Target, desulfoferrodoxin from Clostridia: MVSFYRCELCGNIVGLIKNGGGQLVCCGKHMTKLDANSTDAAQEKHVPLAERKDDKIYVKVGSAEHPMADEHYIEWIAVVTEKGTERVSLSPGEKPEAVFVDKGKATVYAYCNLHGLWKIEI

Starting binder, a nanobody (VHH): EVQLVESGGGLVQPGGSLTLSCAASGFSFSDAIMAWYRQAPGKKRELVAYISRSGITYYMKSVKGRFTISRDNAKNSVYLQMNSLRAEDTAVYYCAATPMDDDDLYWGQGTLVTVSS

Structure prediction before any mutation:
């Protein structure tokens, strides 16, 4: 289980691997816990699409392809299972897609630099 | 040419049930992700549910547990079973398709669902 946090001042994003009960601080302030699917933005461009084939998970963001411009793009896609986390970083100009090994029940995340964290449970 | 034809809309009482159907032609149905969207008057269109080629489903928060999307590749059709309907489910419902080798999203003409006493 992984929770994602963001510093609202500098933009650092961290994944919390183990919750020891402390508070995360960046730039002198508590980091914001990212709540997936909470931003008022186009769902068809942000909710991840996932397919299972040949022991792999194929992810595309979203049912209508998300922009991948310098100022507006999907920064990364991650798959979280009970066994671990895999993350693929993306750059402007790439397609908003990634392929993962299928390790069973998972949460697929996508992060948009403007519209935050999105997820589907598979 | 791509065609998506919705049916099954109508007037239903709160708490009632309705099944929407969408017949598809003009593309390889089994290679497409199928979805239902809805649009209430004066509101933006929103994704209700999708079903992938491999059967992975997504539901918007307000319908999860009440609506079920399914597909029948032999009939080139996608369905939306709507149970425990509420007044806020009133909208025009659109079938949509994303073929895997095409970046375009294709739309049907919509079917009206009205939930009213």
């Amino acid at each position: 289980m992984v929770s994602f946090y963001r510093c609202e001042l500098c933009g650092n994003i961290v994944g919390l691997i183990k919750n020891g009960g402390g508070q995360l601080v960046c730039c002198g302030k508590h980091m914001t816990k990212l709540d997936a699917n909470s931003t008022d933005a186009a769902q068809e461009k942000h909710v991840p699409l996932a397919e299972r084939k040949d022991d792999k998970i194929y992810v595309k963001v979203g049912s209508a392809e998300h922009p991948m411009a310098d100022e507006h793009y999907i920064e990364w896609i991650a798959v979280v299972t009970e066994k671990g986390t895999e993350r693929v970083s993306l750059s402007p100009g790439e397609k908003p897609e990634a392929v993962f090994v299928d390790k069973g029940k998972a949460t697929v995340y996508a992060y948009c630099n403007l519209h935050g964290l999105w997820k589907i449970e598979i | 040419e791509v065609q998506l034809v919705e049916s099954g809309g109508g007037l239903v009482q709160p708490g009632g049930s309705l099944t929407l159907s969408c017949a598809a032609s003009g593309f390889s149905f089994s290679d497409a992700i199928m979805a239902w969207y809805r649009q209430a008057p004066g509101k933006k269109r929103e994704l209700v549910a999708y079903i992938s080629r491999s059967g992975i489903t997504y539901y918007m928060k307000s319908v999860k547990g009440r609506f079920t999307i399914s597909r029948d590749n032999a009939k080139n059709s996608v369905y939306l079973q709507m149970n425990s309907l509420r007044a806020e489910d009133t909208a025009v419902y659109y079938c949509a398709a994303t073929p895997m080798d095409d970046d375009d999203l294709y739309w049907g003409q919509g079917t009206l669902v009205t939930v009213s006493s």

The site centred on the target strand running from Leu49 to Arg52, with both chains numbered sequentially. The binder's CDR2 lay along this strand, hydrogen bonding to its backbone and to Glu51 and packing against target Val47, Ile120 and Ile122. Framework residues met target Gln43 and Glu44, while CDR3 faced the target loop from Ser63 to Glu65.

All structures and effects came from computational prediction, and none was confirmed by experiment. Each mutant was made from, and compared with, the best binder so far, called the parent sequence.

## Mutant 1: Ser52Leu

With Ser52Leu in CDR2, binding was expected to fall sharply. The serine had hydrogen bonded to target Glu51 and the backbone of Ala50. Leucine is larger and has no hydroxyl, so it probably fitted poorly against the strand, although the mutant could not be placed reliably on the target.

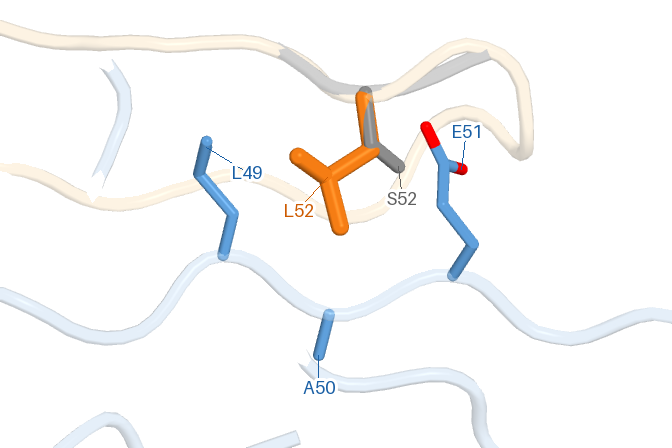
Ser52Leu laid onto the parent pose, with the old side chain gray, the new one orange and target Leu49, Ala50 and Glu51 blue. These views use one predicted model apiece and draw its polar contacts as dashes; the description keeps to bonds found in a majority of the models.

## Mutant 2: Leu105Lys

According to the prediction, Leu105Lys in CDR3 likely enhanced binding. The leucine had rested against target Ala64, whereas the lysine only grazed Ser63. Binder Tyr58 gained packing against target Gln43, but binder Tyr37 and Tyr50 lost contacts, so the contacts did not readily explain the gain. A positive charge may have suited the surroundings of target Glu65. The change was carried forward.

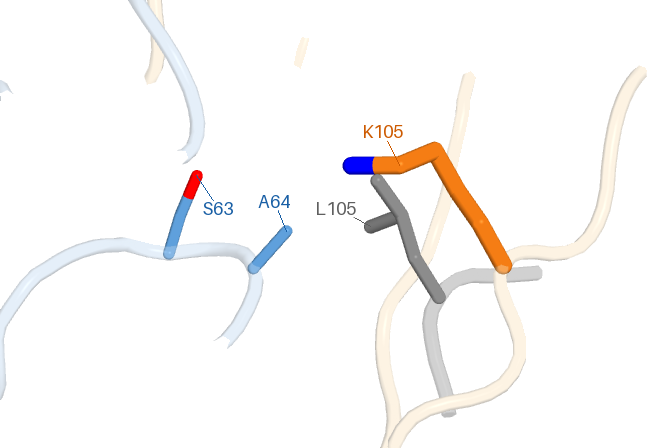
Leu105Lys beside target Ser63 and Ala64.

## Mutant 3: Ser52Tyr

After Ser52Tyr, the binder showed a large loss in predicted affinity. The parent's serine hydrogen bonded to target Glu51, and no dependable complex emerged with tyrosine. Tyrosine retains a hydroxyl, but carries it on a ring that was probably too bulky here.

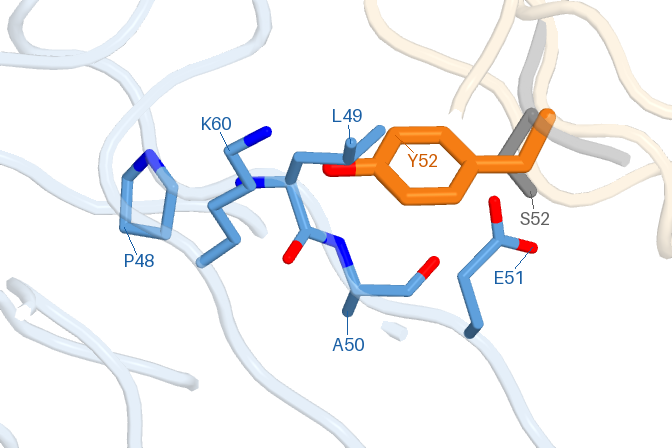
Ser52Tyr laid onto the parent pose, near target Pro48 to Glu51 and Lys60.

## Mutant 4: Ser52Leu/Ile56Ser

Ser52Leu/Ile56Ser gave a steep drop in predicted affinity. These CDR2 changes removed both the hydroxyl that bonded to target Glu51 and the hydrophobic side chain that covered target Ala50, Glu51 and Ile122. The binding geometry was left uncertain, and the share due to Ile56Ser could not be separated.

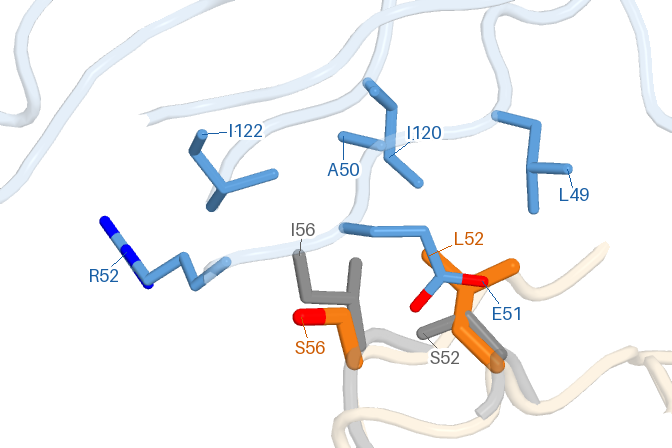
Ser52Leu/Ile56Ser laid onto the parent pose, near target Leu49 to Arg52, Ile120 and Ile122.

## Mutant 5: Ser52Thr

Once Ser52Thr was introduced, binding was expected to decrease relative to the parent sequence. Threonine kept the hydrogen bond to target Glu51 and added packing against Leu49 and Glu51. Its similarly placed hydroxyl may explain why it cost less than leucine or tyrosine, while its extra methyl group may have crowded the strand.

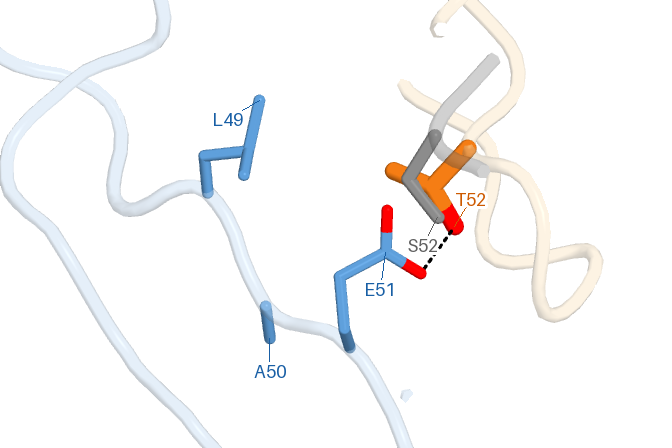
Ser52Thr beside target Leu49, Ala50 and Glu51.

## Mutant 6: Tyr50Phe/Ser54Asp

As modelled, Tyr50Phe/Ser54Asp in CDR2 likely diminished binding greatly. Binder Tyr50 had hydrogen bonded to the backbone of target Pro48 and leaned on Leu49, while binder Ser54 had bonded to target Glu51 and the backbone of Arg52. The mutant's contacts could not be assigned. Loss of the tyrosine hydroxyl, repulsion between the aspartate and Glu51, or both could have been responsible.

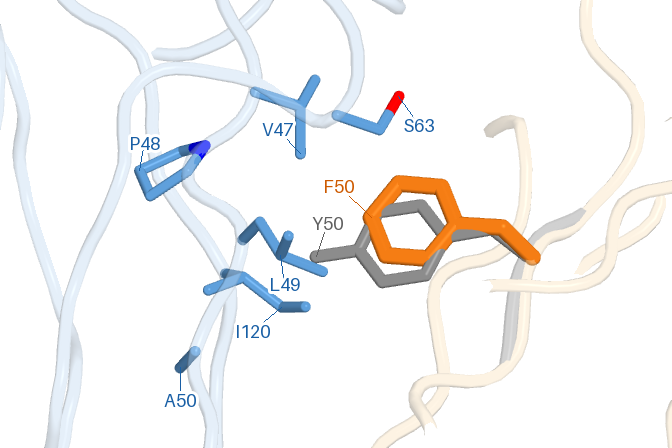
Tyr50Phe laid onto the parent pose, near target Val47 to Ala50, Ser63 and Ile120.

## Mutant 7: Ile56Met

After Ile56Met, computed affinity was far below that of the parent sequence. Isoleucine had nestled against target Ala50, Glu51 and Ile122, and the mutant had no trustworthy placement. Because methionine is also hydrophobic, the result suggested that the compact, branched shape of isoleucine mattered.

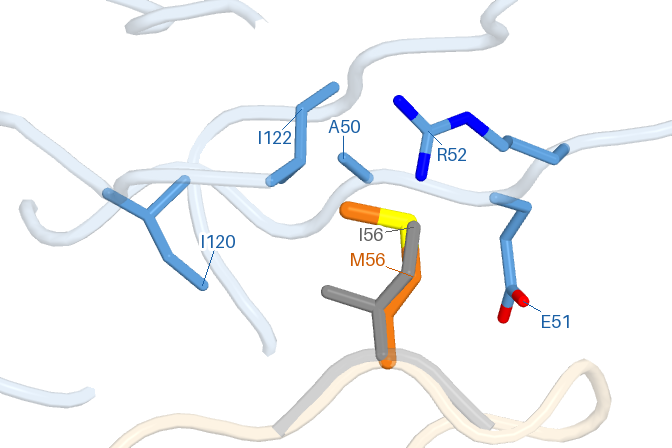
Ile56Met laid onto the parent pose, near target Ala50 to Arg52, Ile120 and Ile122.

## Mutant 8: Ser52Leu

Ser52Leu, now made alone in the parent carrying Lys105, produced a large predicted loss of affinity. The hydroxyl that bonded to target Glu51 was removed, and the complex was again poorly defined. The lysine in CDR3 apparently could not compensate.

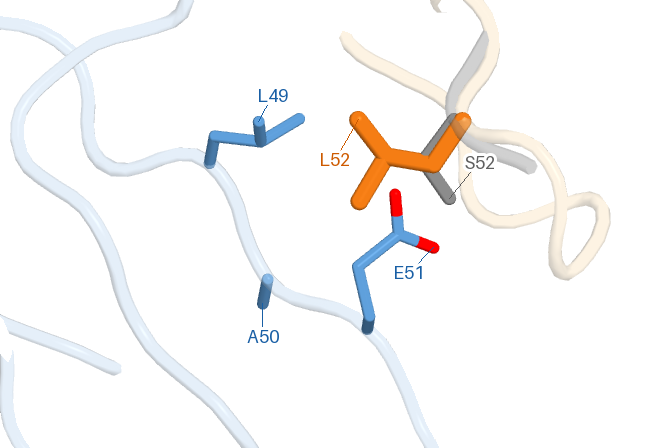
Ser52Leu laid onto the parent pose, near target Leu49, Ala50 and Glu51.

## Mutant 9: Ile33Leu/Asp103Glu

With Ile33Leu/Asp103Glu, binding was expected to stay about level with the parent sequence. In CDR1, leucine packed against target Leu49 as isoleucine had. In CDR3, the aspartate had sat near the like charge of target Glu65, whereas the glutamate made no lasting contact. Both conservative changes seemed tolerated, although opposing effects could have cancelled. Neither was kept.

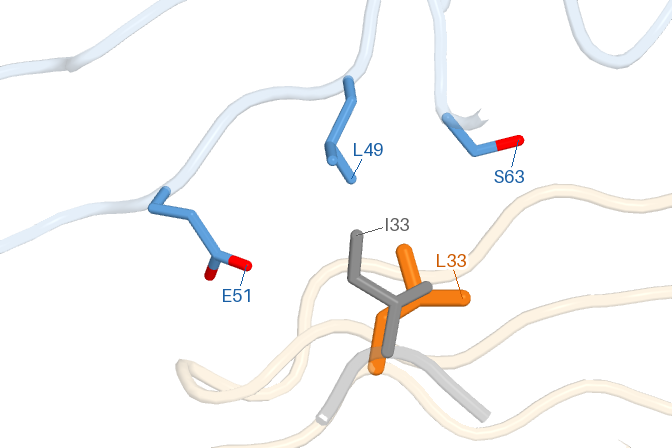
Ile33Leu beside target Leu49, Glu51 and Ser63.

## Mutant 10: Arg53Lys/Tyr58Asp

The prediction indicated that Arg53Lys/Tyr58Asp in CDR2 likely weakened binding severely. Binder Arg53 had formed a salt bridge and a backbone hydrogen bond with target Glu51. Binder Tyr58 had hydrogen bonded to target Gln43 and lain against Gln43, Val47 and Ile120. No reliable arrangement was found for the mutant. Since lysine preserves the positive charge, an aspartate on the hydrophobic patch was the likelier cause, but neither change was tested alone.

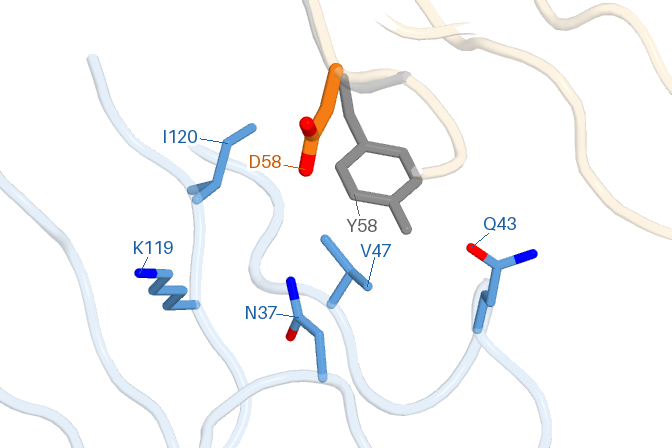
Tyr58Asp laid onto the parent pose, near target Asn37, Gln43, Val47, Lys119 and Ile120.

## Mutant 11: Arg53Ser/Thr57Ser

After Arg53Ser/Thr57Ser in CDR2, the binder showed a gain in predicted affinity. Position 53 kept its backbone hydrogen bond to target Glu51 and exchanged its salt bridge and packing for a side-chain hydrogen bond. Position 57 only brushed target Ile120, before and after.

Binder Tyr37 and Tyr50 regained hydrogen bonds to target Ser63 and the Ala50 backbone, respectively, and binder Ser52 packed against Glu51, although binder Leu47 lost its packing with target Gln43. Smaller side chains may have let the loop settle more snugly. The gain belonged to the pair, and both changes were carried forward.

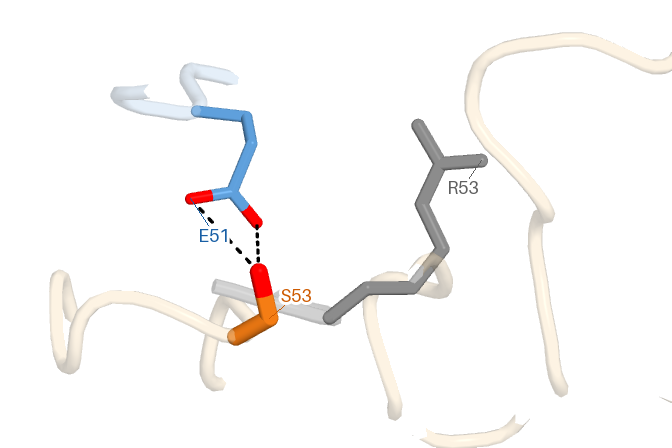
Arg53Ser beside target Glu51.

## Mutant 12: Ser52Leu

Ser52Leu, this time next to Ser53, brought a large fall in computed affinity. In the parent, Ser52 both packed against and hydrogen bonded to target Glu51; with leucine, the binder's position was unresolved. A smaller neighbour had apparently not made leucine acceptable.

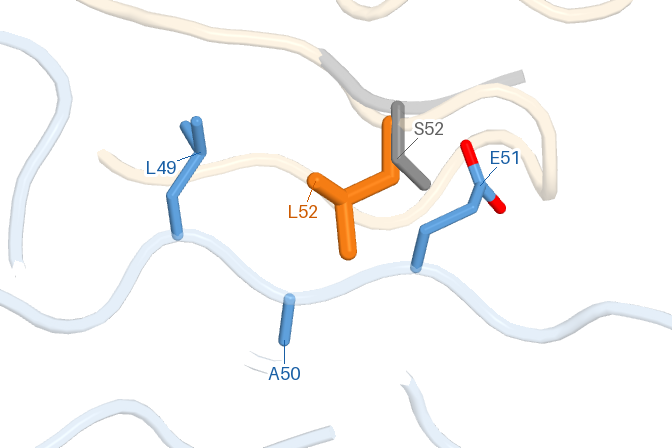
Ser52Leu laid onto the parent pose, near target Leu49, Ala50 and Glu51.

## Mutant 13: Ser52Thr/Ile56Thr

Once Ser52Thr/Ile56Thr was introduced, binding was expected to decrease greatly. No credible complex showed what became of the Ser52 bond to target Glu51 or the Ile56 packing against target Ala50, Glu51 and Ile122. Ser52Thr alone had cost less in an earlier parent, which suggested that a smaller, more polar residue at position 56 added to the loss.

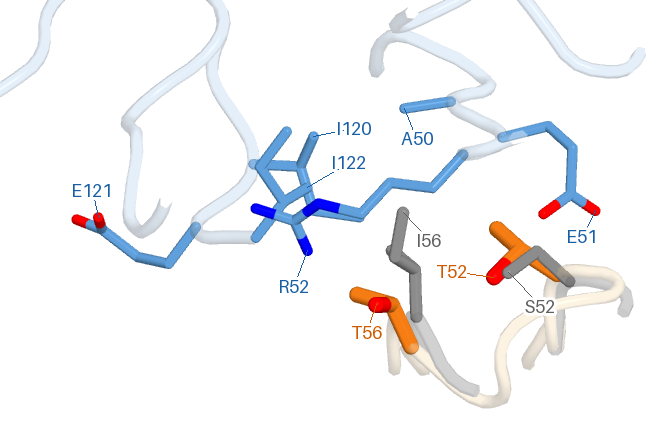
Ser52Thr/Ile56Thr laid onto the parent pose, near target Ala50 to Arg52 and Ile120 to Ile122.

## Mutant 14: Thr98Pro

By the computed result, Thr98Pro in CDR3 likely reduced binding by a wide margin. The parent's threonine lay against target Leu49, whereas proline made no persistent contact and the binder shifted on the target. Binder Tyr37 switched its hydrogen bond from target Ser63 to Glu44, binder Tyr50 lost its bond to the target Ala50 backbone, and binder Ser52 lost its packing with Glu51. Proline restricts the backbone and may have reshaped the base of CDR3.

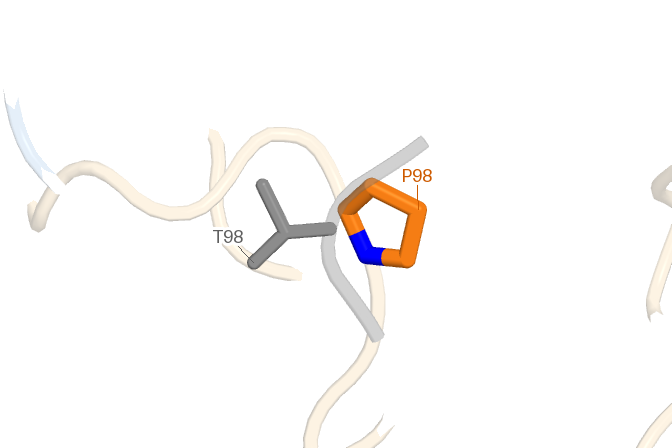
Thr98Pro, with the parent binder laid onto the mutant's pose.

## Mutant 15: Thr98Tyr

After Thr98Tyr, the binder showed a large loss in modelled affinity. The tyrosine packed against target Ser63 instead of Leu49, and binder Met100 lost its packing with target Glu51. The large ring may have displaced CDR3 from the strand.

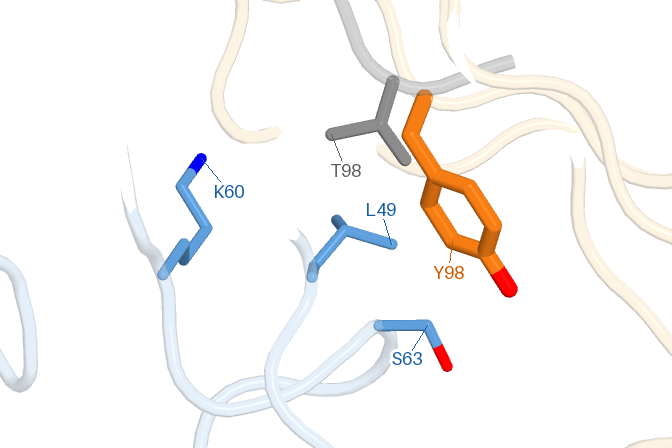
Thr98Tyr beside target Leu49, Lys60 and Ser63.

## Mutant 16: Pro99Trp

Pro99Trp in CDR3 gave a predicted gain in affinity. Proline had scarcely reached target Lys60, whereas tryptophan hydrogen bonded to it through the binder's backbone. Neighbouring Met100 gained packing against target Leu49 and Ala50. In exchange, binder Ser52 and Thr98 lost packing with target Glu51 and Leu49, respectively, and binder Asp103 came near the like charge of target Glu65. The benefit may have come from freeing the backbone of proline more than from the tryptophan ring. The change was kept.

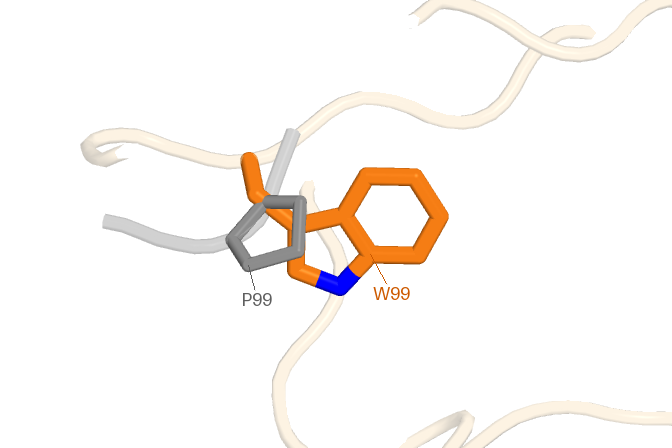
Pro99Trp in close-up.

## The final design and the target's preferences

The best design overall carried Arg53Ser/Thr57Ser/Pro99Trp/Leu105Lys: EVQLVESGGGLVQPGGSLTLSCAASGFSFSDAIMAWYRQAPGKKRELVAYISSSGISYYMKSVKGRFTISRDNAKNSVYLQMNSLRAEDTAVYYCAATWMDDDDKYWGQGTLVTVSS

It was predicted to bind far better than the starting binder, and its interface was modelled with moderate confidence.

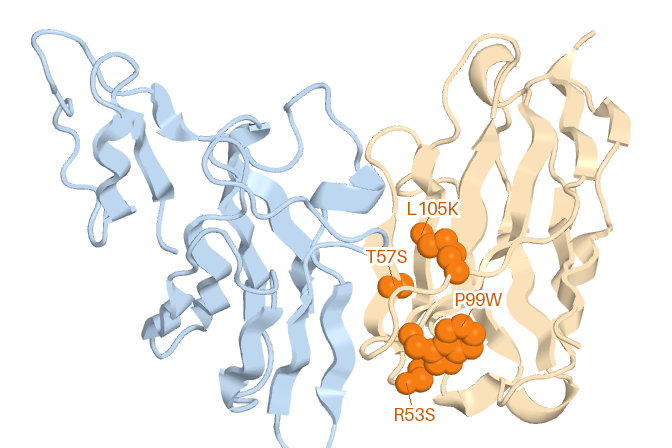
The whole final complex, with the target pale blue, the binder pale orange and side chains that differ from the start as orange spheres.

The predictions favored small hydroxyl side chains around target Glu51, supplied by serines at binder positions 52, 53 and 54. Around them, binder Tyr50 bonded to the target backbone, Ile56 covered target Ala50 and Ile122, and binder Tyr58 covered target Val47 and Ile120, although the tyrosines were changed only in double mutants. Binder Tyr37 met target Glu44 and Ser63, and either isoleucine or leucine at position 33 packed against target Leu49.

In CDR3, the predictions favored threonine at 98, tryptophan over proline at 99 and lysine over leucine at 105. In the final complex, binder Met100 lay across target Leu49 to Glu51, and binder Lys105 hydrogen bonded to target Ser63. Target Lys60 was held by the CDR3 backbone and a salt bridge from binder Asp103.

The predictions disfavored enlarging binder Ser52, replacing Ile56 even with methionine, and placing proline or tyrosine at 98. On the weaker evidence of paired changes, they also argued against aspartate at 54 or 58, where it would face an acidic residue or a hydrophobic patch on the target.